Substitutions in a minibinder against a Sarcina Hpt domain-containing protein

The target was an Hpt domain-containing protein from an unclassified Sarcina.

Target sequence, possibly one domain of the protein: MGLTISEFYSRTGGNYQEVISHLADEKRVARFLKMFLSDPSFESLEEALEQGNVQEAFRAVHTLKGVCLNMGFSGLYKECNKVTEDLRSGNLEAGMQNMPALRQRYRSIVESIGQLDQV

Starting binder sequence: SEEEVLELLREAAEEIYGEDVEYFDLEKAAKELRKFLKEFDVDSLSEEEAEDALEKFAKKNGLNFNIYFALSVAIAKYLRRRRQ

This is the structural model for those sequences.
Amino acid sequence: MGLTISEFYSRTGGNYQEVISHLADEKRVARFLKMFLSDPSFESLEEALEQGNVQEAFRAVHTLKGVCLNMGFSGLYKECNKVTEDLRSGNLEAGMQNMPALRQRYRSIVESIGQLDQV
Amino acid sequence: SEEEVLELLREAAEEIYGEDVEYFDLEKAAKELRKFLKEFDVDSLSEEEAEDALEKFAKKNGLNFNIYFALSVAIAKYLRRRRQ
Repeated sequence: MGLTISEFYSRTGGNYQEVISHLADEKRVARFLKMFLSDPSFESLEEALEQGNVQEAFRAVHTLKGVCLNMGFSGLYKECNKVTEDLRSGNLEAGMQNMPALRQRYRSIVESIGQLDQV
Repeated sequence: SEEEVLELLREAAEEIYGEDVEYFDLEKAAKELRKFLKEFDVDSLSEEEAEDALEKFAKKNGLNFNIYFALSVAIAKYLRRRRQ
């Protein structure tokens, strides 16, 4: 028995009320949760940081922060915001130091989406 | 009308992003919305039909997540107002 959408938000520490306020319909929430798996922003962030490309890393994490606002991913939003501000100030080292927490939140969300409506 | 849906798109972006709305590419979102409205007569569609059409449109045109989300919100709001 897989996770309901309500259980997903409870488990990932997200704001279910926020996303339903935008979409009104759980079927639409599920649709966008599955689409999140195809969003390239996290991979782009990792790649830019690996290359030391602060400008591209900022753009990627800021885009991912926007996804978190759309979907009510409150925990991931907080980590994205920290890294966004680090990179806005040009502080690559601080941004990289904050990445482990961001990765943990991102992977938890991706894993939990994989458990929706199955197994 | 097209003008109504475009105004709802602007409203949706402001509601979602607040102070961060300057980082949302509203101009690109508006361009994609105009394309969608030219291709699909949303006034003849139910909400479910419009959402299915938008999903196909988003995949065909490679819309990023944030643009697709904003279009979905705007179109749904438009259709709900039309039913009043």

All structures and binding outcomes described here were computed rather than measured.

Trial 1. I16L: predicted binding held steady against the parent sequence, the best design so far and at this point the starting binder. Ile16, in the binder's first helix, lay against the target's His22, Leu69 and Asn70, whereas leucine reached only His22. The other contacts seemed to matter little. The substitution was not kept.

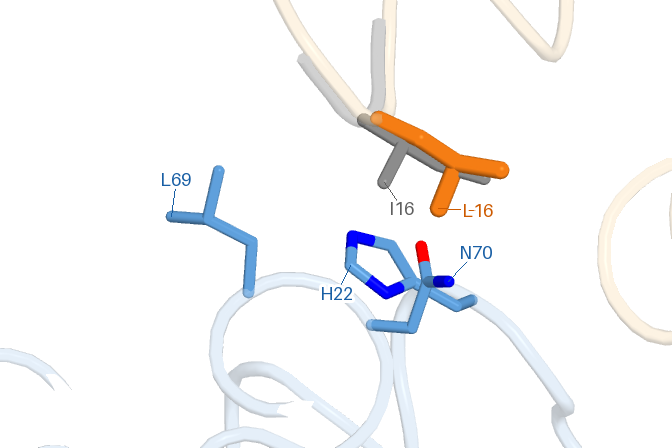
I16L beside target His22, Leu69 and Asn70, with the old side chain in gray, the new one in orange and target residues in blue. Throughout, dashed lines are the polar contacts of just the one model drawn; some don't hold up in repeat predictions, and the text doesn't count them.

Trial 2. When Y17T was made in the binder, predicted binding went down. Tyr17, also in helix 1, rested against the target's Gly66 and Leu69 and hydrogen-bonded to its Asn70. Threonine only grazed Leu69, and the binder's Ile16 lost touch with target His22. Threonine has a hydroxyl too, but was probably too short to use it here. Tyr17 stayed.

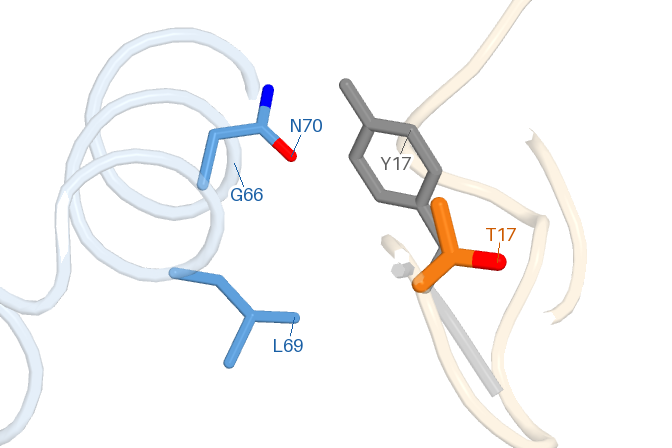
Y17T with target Gly66, Leu69 and Asn70.

Trial 3. The binder was modified by F65D, and its predicted affinity fell. Phe65, in helix 4, sat in a hydrophobic patch formed by the target's Phe32, Met35, Phe36, Val67 and Met71. Aspartate retained only Met35 from that group and lay close to the target's Asp39. Lost nonpolar contact and repulsion between the acids probably both contributed. Phe65 was retained.

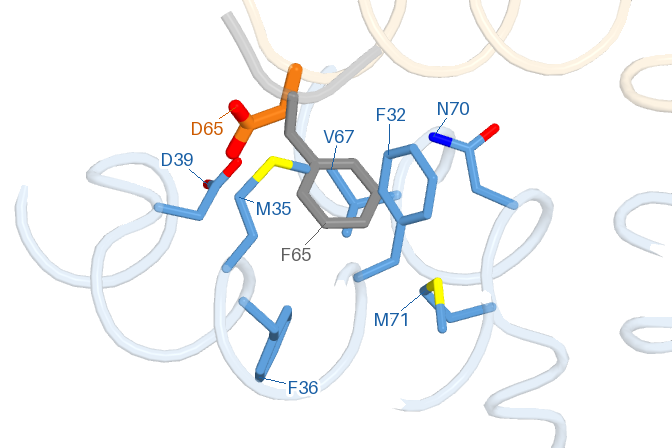
F65D with target Phe32, Met35, Phe36, Asp39, Val67 and Met71.

Trial 4. D52G and E55D together were predicted to make the binder neither tighter nor looser than the parent sequence. Asp52 and Glu55, in helix 3, each formed a salt bridge with the target's Arg31. Gly52 made no lasting contact, but Asp55 preserved its bridge, which suggested that one acid there was enough. Neither substitution was adopted.

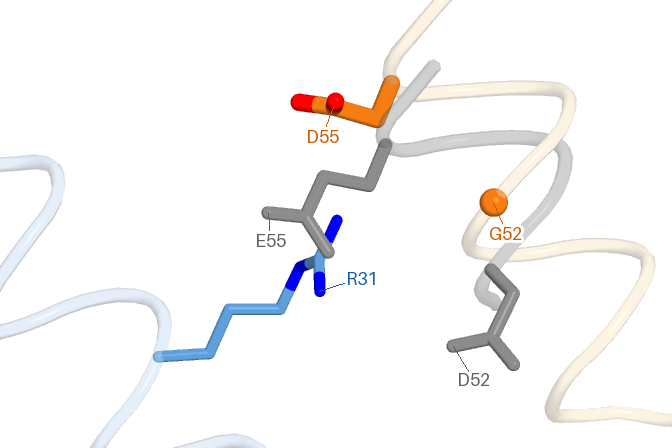
D52G and E55D with target Arg31.

Trial 5. Grafting E51D onto the parent sequence improved its predicted grip on the target. Glu51, in helix 3, lay along the target's Arg28 and Arg31 and formed a salt bridge with Arg28. The shorter aspartate kept that bridge and added a hydrogen bond from its backbone to Arg31, while the binder's Glu47 also paired with Arg28. Better charge pairing may have outweighed a closer approach to the target's acidic Asp25 and some lost contacts in helices 1 and 4. E51D became part of the parent sequence.

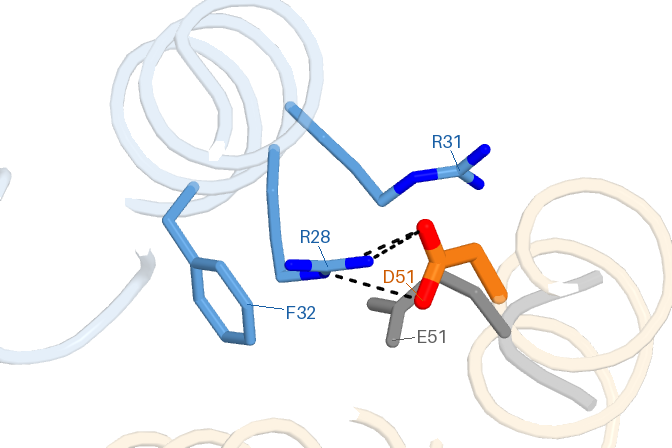
E51D with target Arg28, Arg31 and Phe32.

Trial 6. E55W: modelled binding deteriorated relative to the new parent sequence. Tryptophan leaned against the target's Arg31 but could not replace the salt bridge made by Glu55, and contacts gained in helices 1 and 4 did not compensate. Since aspartate had been tolerated here in trial 4, the position appeared to favor negative charge over bulk. Glu55 stayed.

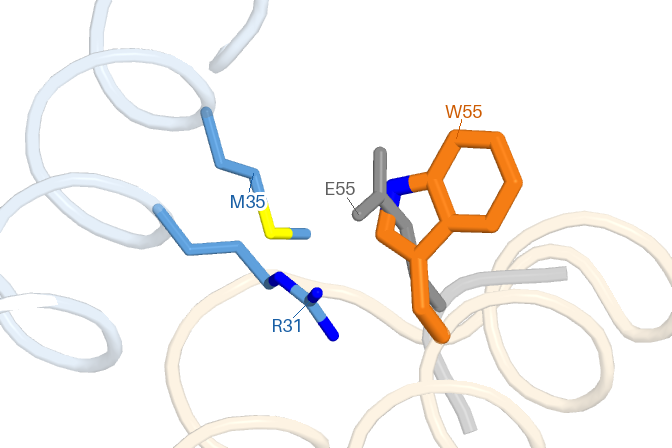
E55W with target Arg31 and Met35.

Trial 7. With F69I in the binder, predicted binding dropped sharply. Phe69, in helix 4, spanned the target's His22, Leu23, Phe32, Asn70 and Met71. Isoleucine no longer reached His22 or Leu23, and the binder's Val73 also came away from His22. Hydrophobicity alone seemed insufficient, as the branched side chain lacked the length and flat face of the ring. The substitution was discarded.

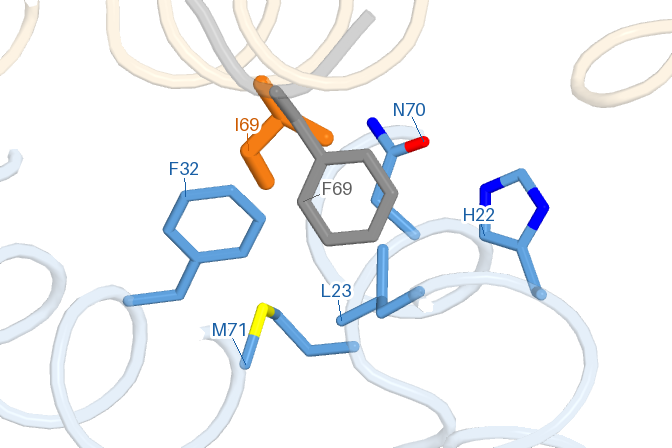
F69I with target His22, Leu23, Phe32, Asn70 and Met71.

Trial 8. The binder received I16F and F65T, and its computed affinity fell steeply. Phe16 touched the target's His22 and Asn70, as Ile16 did in the parent sequence. Thr65 hydrogen-bonded to target Asp39 and still met Val67, but left Phe32, Met35, Phe36 and Met71. In light of trial 3, vacating this patch was the likelier cause, although the two effects were not separated. Neither substitution was kept.

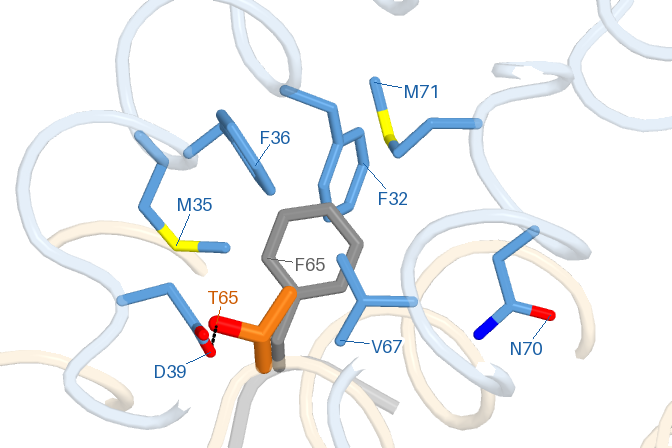
F65T with target Phe32, Met35, Phe36, Asp39, Val67 and Met71.

Trial 9. Y23N and F69N were predicted to make a much looser binder than the parent sequence. Tyr23, in a binder loop, lay against the target's His62 and Lys65 and hydrogen-bonded to the latter; Asn23 engaged only His62, with a new hydrogen bond. Asn69 bonded to target Asn70 and still touched Phe32, but gave up His22, Leu23 and Met71. The small polar side chain at 69 was the stronger suspect, given trial 7. Both substitutions were dropped.

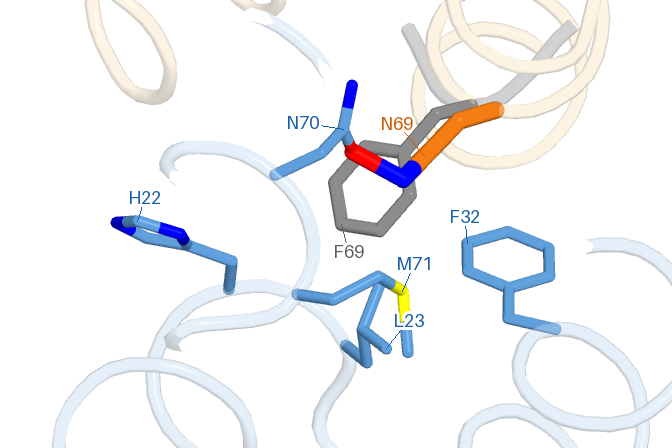
F69N with target His22, Leu23, Phe32, Asn70 and Met71.

Trial 10. Introducing F69Y into the parent sequence left its predicted grip about the same. Tyrosine preserved the contacts with the target's Leu23, Phe32, Asn70 and Met71, lost His22, and added a hydrogen bond to the backbone of Asn70. A ring of similar size apparently filled the site adequately, with no net gain from the hydroxyl. Phe69 remained.

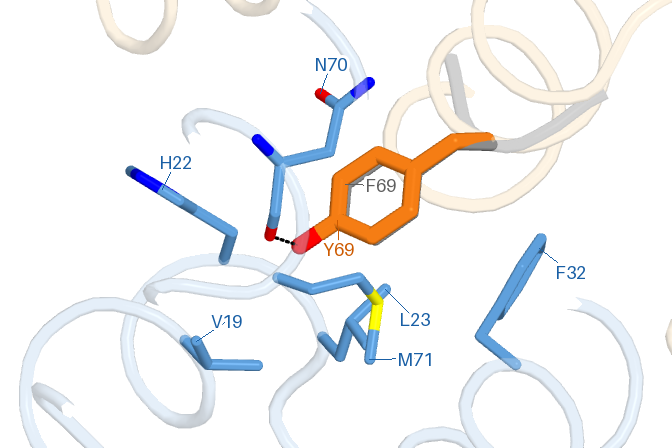
F69Y with target Val19, His22, Leu23, Phe32, Asn70 and Met71.

Trial 11. N66V: predicted binding stayed level with the parent sequence. Asn66, in helix 4, hydrogen-bonded to the target's Asn70 and to the backbone of its Val67. Valine made neither bond and only brushed target Gly66, Val67 and Asn70. Such bonds may do little more than repay the cost of removing water from an amide. The substitution was not adopted.

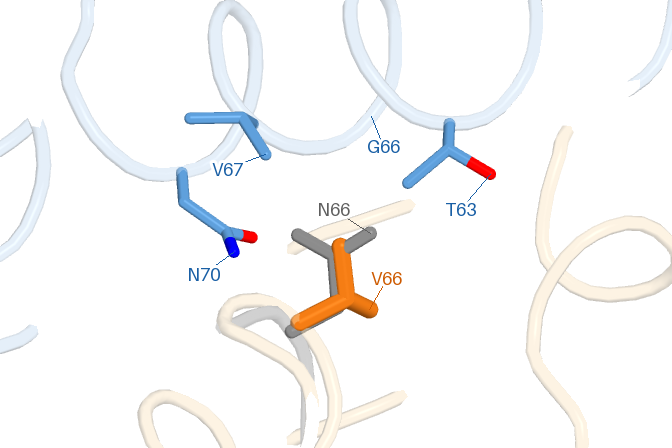
N66V with target Thr63, Gly66, Val67 and Asn70.

Trial 12. When R80Q was made, predicted binding hardly moved. Arg80, in helix 4, touched the target's Ala24 and sat near the similarly charged Arg28. Glutamine removed that pairing of like charges but kept only faint contact with Ala24. Either the effects cancelled or both were small. Arg80 stayed.

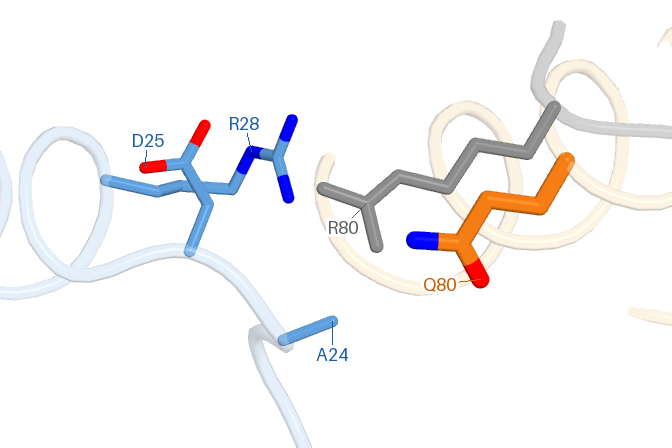
R80Q with target Ala24, Asp25 and Arg28.

Trial 13. The binder was altered by F69W, and its modelled affinity declined. Like phenylalanine, tryptophan touched the target's His22, Leu23, Phe32 and Asn70, but it missed Met71. The binder's Asp51 also lost its backbone hydrogen bond to target Arg31. The larger ring system may have been unable to settle where phenylalanine and tyrosine did. It was not kept.

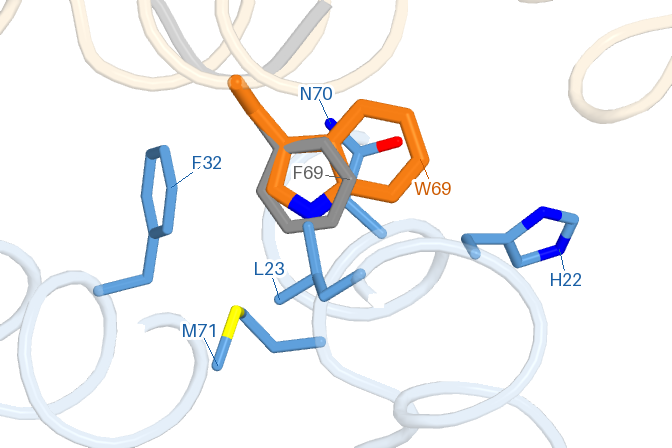
F69W with target His22, Leu23, Phe32, Asn70 and Met71.

Trial 14. Y23G and D52S left the binder neither tighter nor looser in the prediction. Gly23 gave up the tyrosine's contacts with target Lys65 and scarcely reached His62, while Ser52 lost the salt bridge to target Arg31. Both original side chains thus looked dispensable, which also pointed toward F69N as the cause of the drop in trial 9. The parent sequence was unchanged.

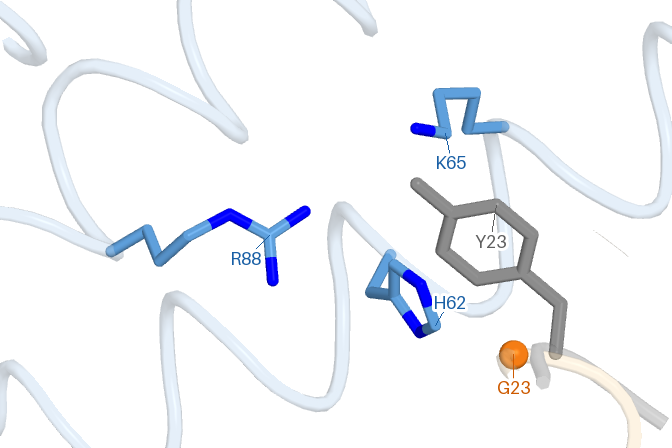
Y23G with target His62, Lys65 and Arg88.

Trial 15. Adding N66A and F69D to the parent sequence greatly loosened its predicted grip. The complex could not be modelled reliably, so the new contacts were unknown. Alanine removed the amide that had bonded to the target's Val67 and Asn70, and aspartate replaced the ring that had covered its Leu23, Phe32 and Met71. Because N66V had been tolerated, a charge in that nonpolar site was the more plausible cause. Neither substitution was kept.

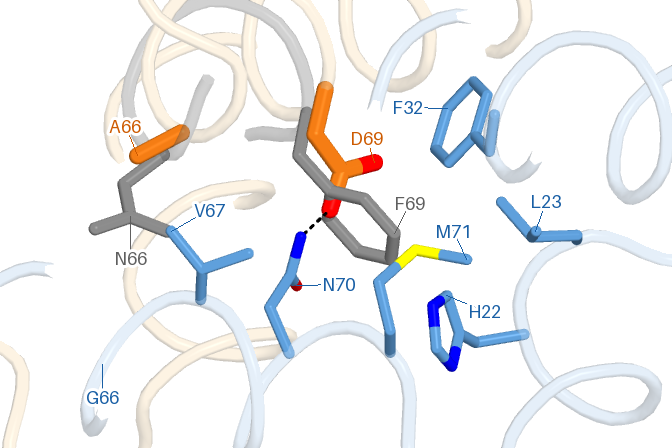
N66A and F69D with target His22, Leu23, Phe32, Gly66, Val67, Asn70 and Met71.

Trial 16. Y17F and E22K: computed binding weakened relative to the parent sequence. Phe17 touched the target's Asn70 but had no hydroxyl to bond with it, and lost contact with target Leu69. Binder position 22, in a loop, made no consistent contact as glutamate or lysine. The result fitted a role for the tyrosine's hydrogen bond, as in trial 2, though the charge reversal could have contributed. Both substitutions were discarded.

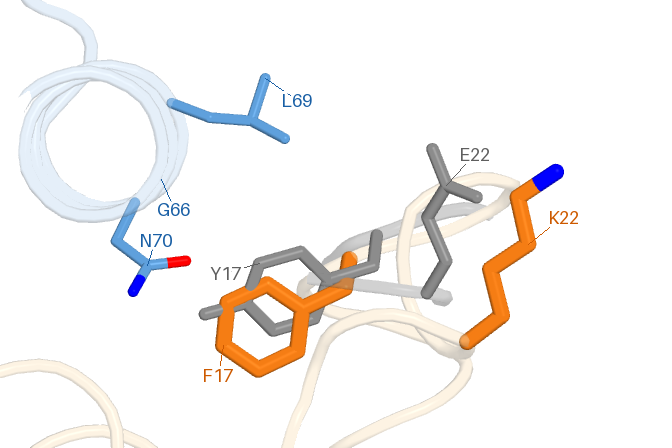
Y17F and E22K with target Gly66, Leu69 and Asn70.

Trial 17. With D51M and V73L in place, predicted binding went down by a large margin. Met51 lay against the target's Arg28 without the salt bridge, and the backbone hydrogen bond to Arg31 disappeared. In helix 4, Val73 had touched target His22, whereas Leu73 met Leu23, and the binder's Ile16 and Phe69 also lost His22. The missing charge, crowding by leucine, or both could have been responsible. Neither substitution was retained.

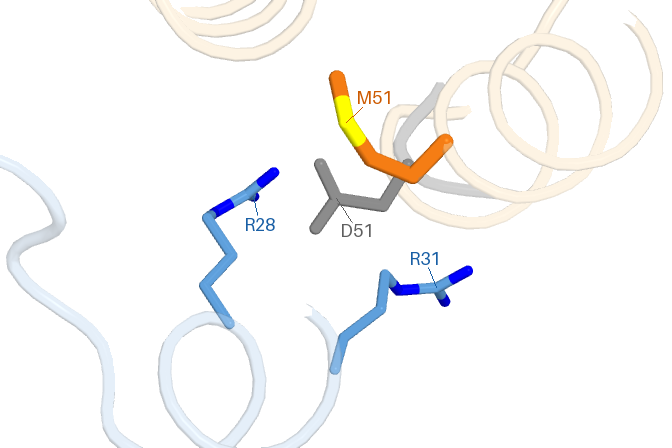
D51M with target Arg28 and Arg31.

Trial 18. The binder was modified by Y68H and I75V, both in helix 4, and its predicted affinity rose. His68 sat against the target's Phe32 and Met35 just as Tyr68 had, and position 75 made no sustained contact before or after. Elsewhere, the binder's Asp51 settled against target Arg28, and its Asn66 regained a hydrogen bond to the backbone of target Thr63. Those contacts had also appeared without benefit in trial 14, so they did not explain the gain, and neither substitution could be credited alone. Both were carried forward.

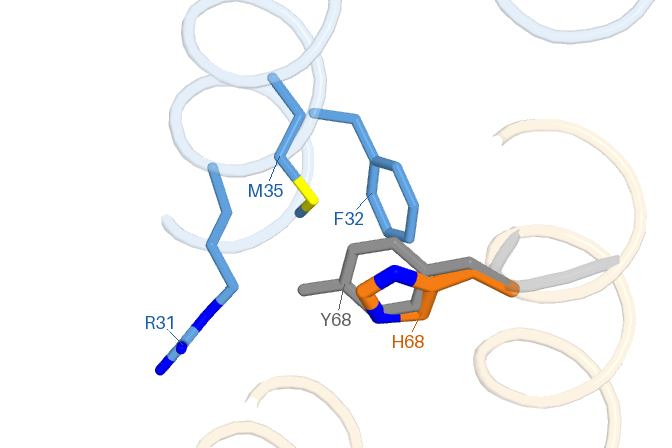
Y68H with target Arg31, Phe32 and Met35.

The best design overall carried E51D, Y68H and I75V. It was predicted to bind far better than the starting binder, and its interface was modelled with confidence.

Final binder sequence: SEEEVLELLREAAEEIYGEDVEYFDLEKAAKELRKFLKEFDVDSLSEEEADDALEKFAKKNGLNFNIHFALSVAVAKYLRRRRQ

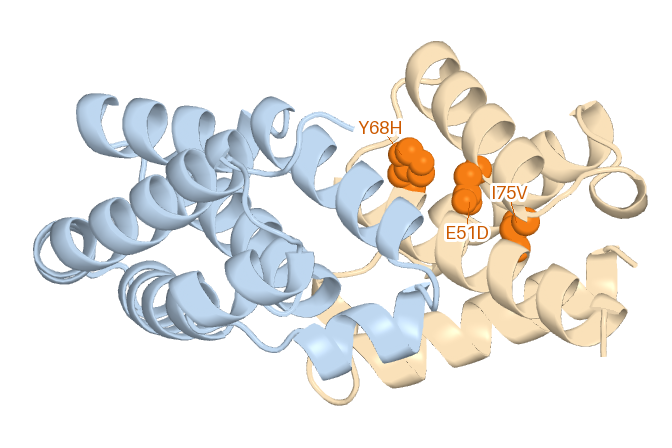
The final complex, with the target in pale blue, the binder in pale orange and the side chains that differ from the start as orange spheres.

The predictions favored two aromatic anchors in the binder's helix 4. Phe65 covered the target's Phe32, Met35, Phe36, Val67 and Met71, and every design with a small polar or acidic residue there fared worse. Position 69 called for phenylalanine or tyrosine, reaching the target's Leu23, Phe32 and Met71 together. Tryptophan and especially isoleucine were disfavored, as were designs carrying asparagine or aspartate.

Around these anchors, the predictions favored acids in helix 3, with aspartate at 51 facing the target's Arg28 and an acid at 55 facing its Arg31. They also favored Tyr17 in helix 1, long enough to hydrogen-bond to target Asn70, and His68 with Val75, tested only as a pair. Binder positions 16, 23, 52, 66 and 80 tolerated at least one substitution each. The changes to avoid were shrinking either anchor, placing an acid near the target's Asp39, removing the reach or hydroxyl of Tyr17, and trading the acids at 51 or 55 for hydrophobic side chains.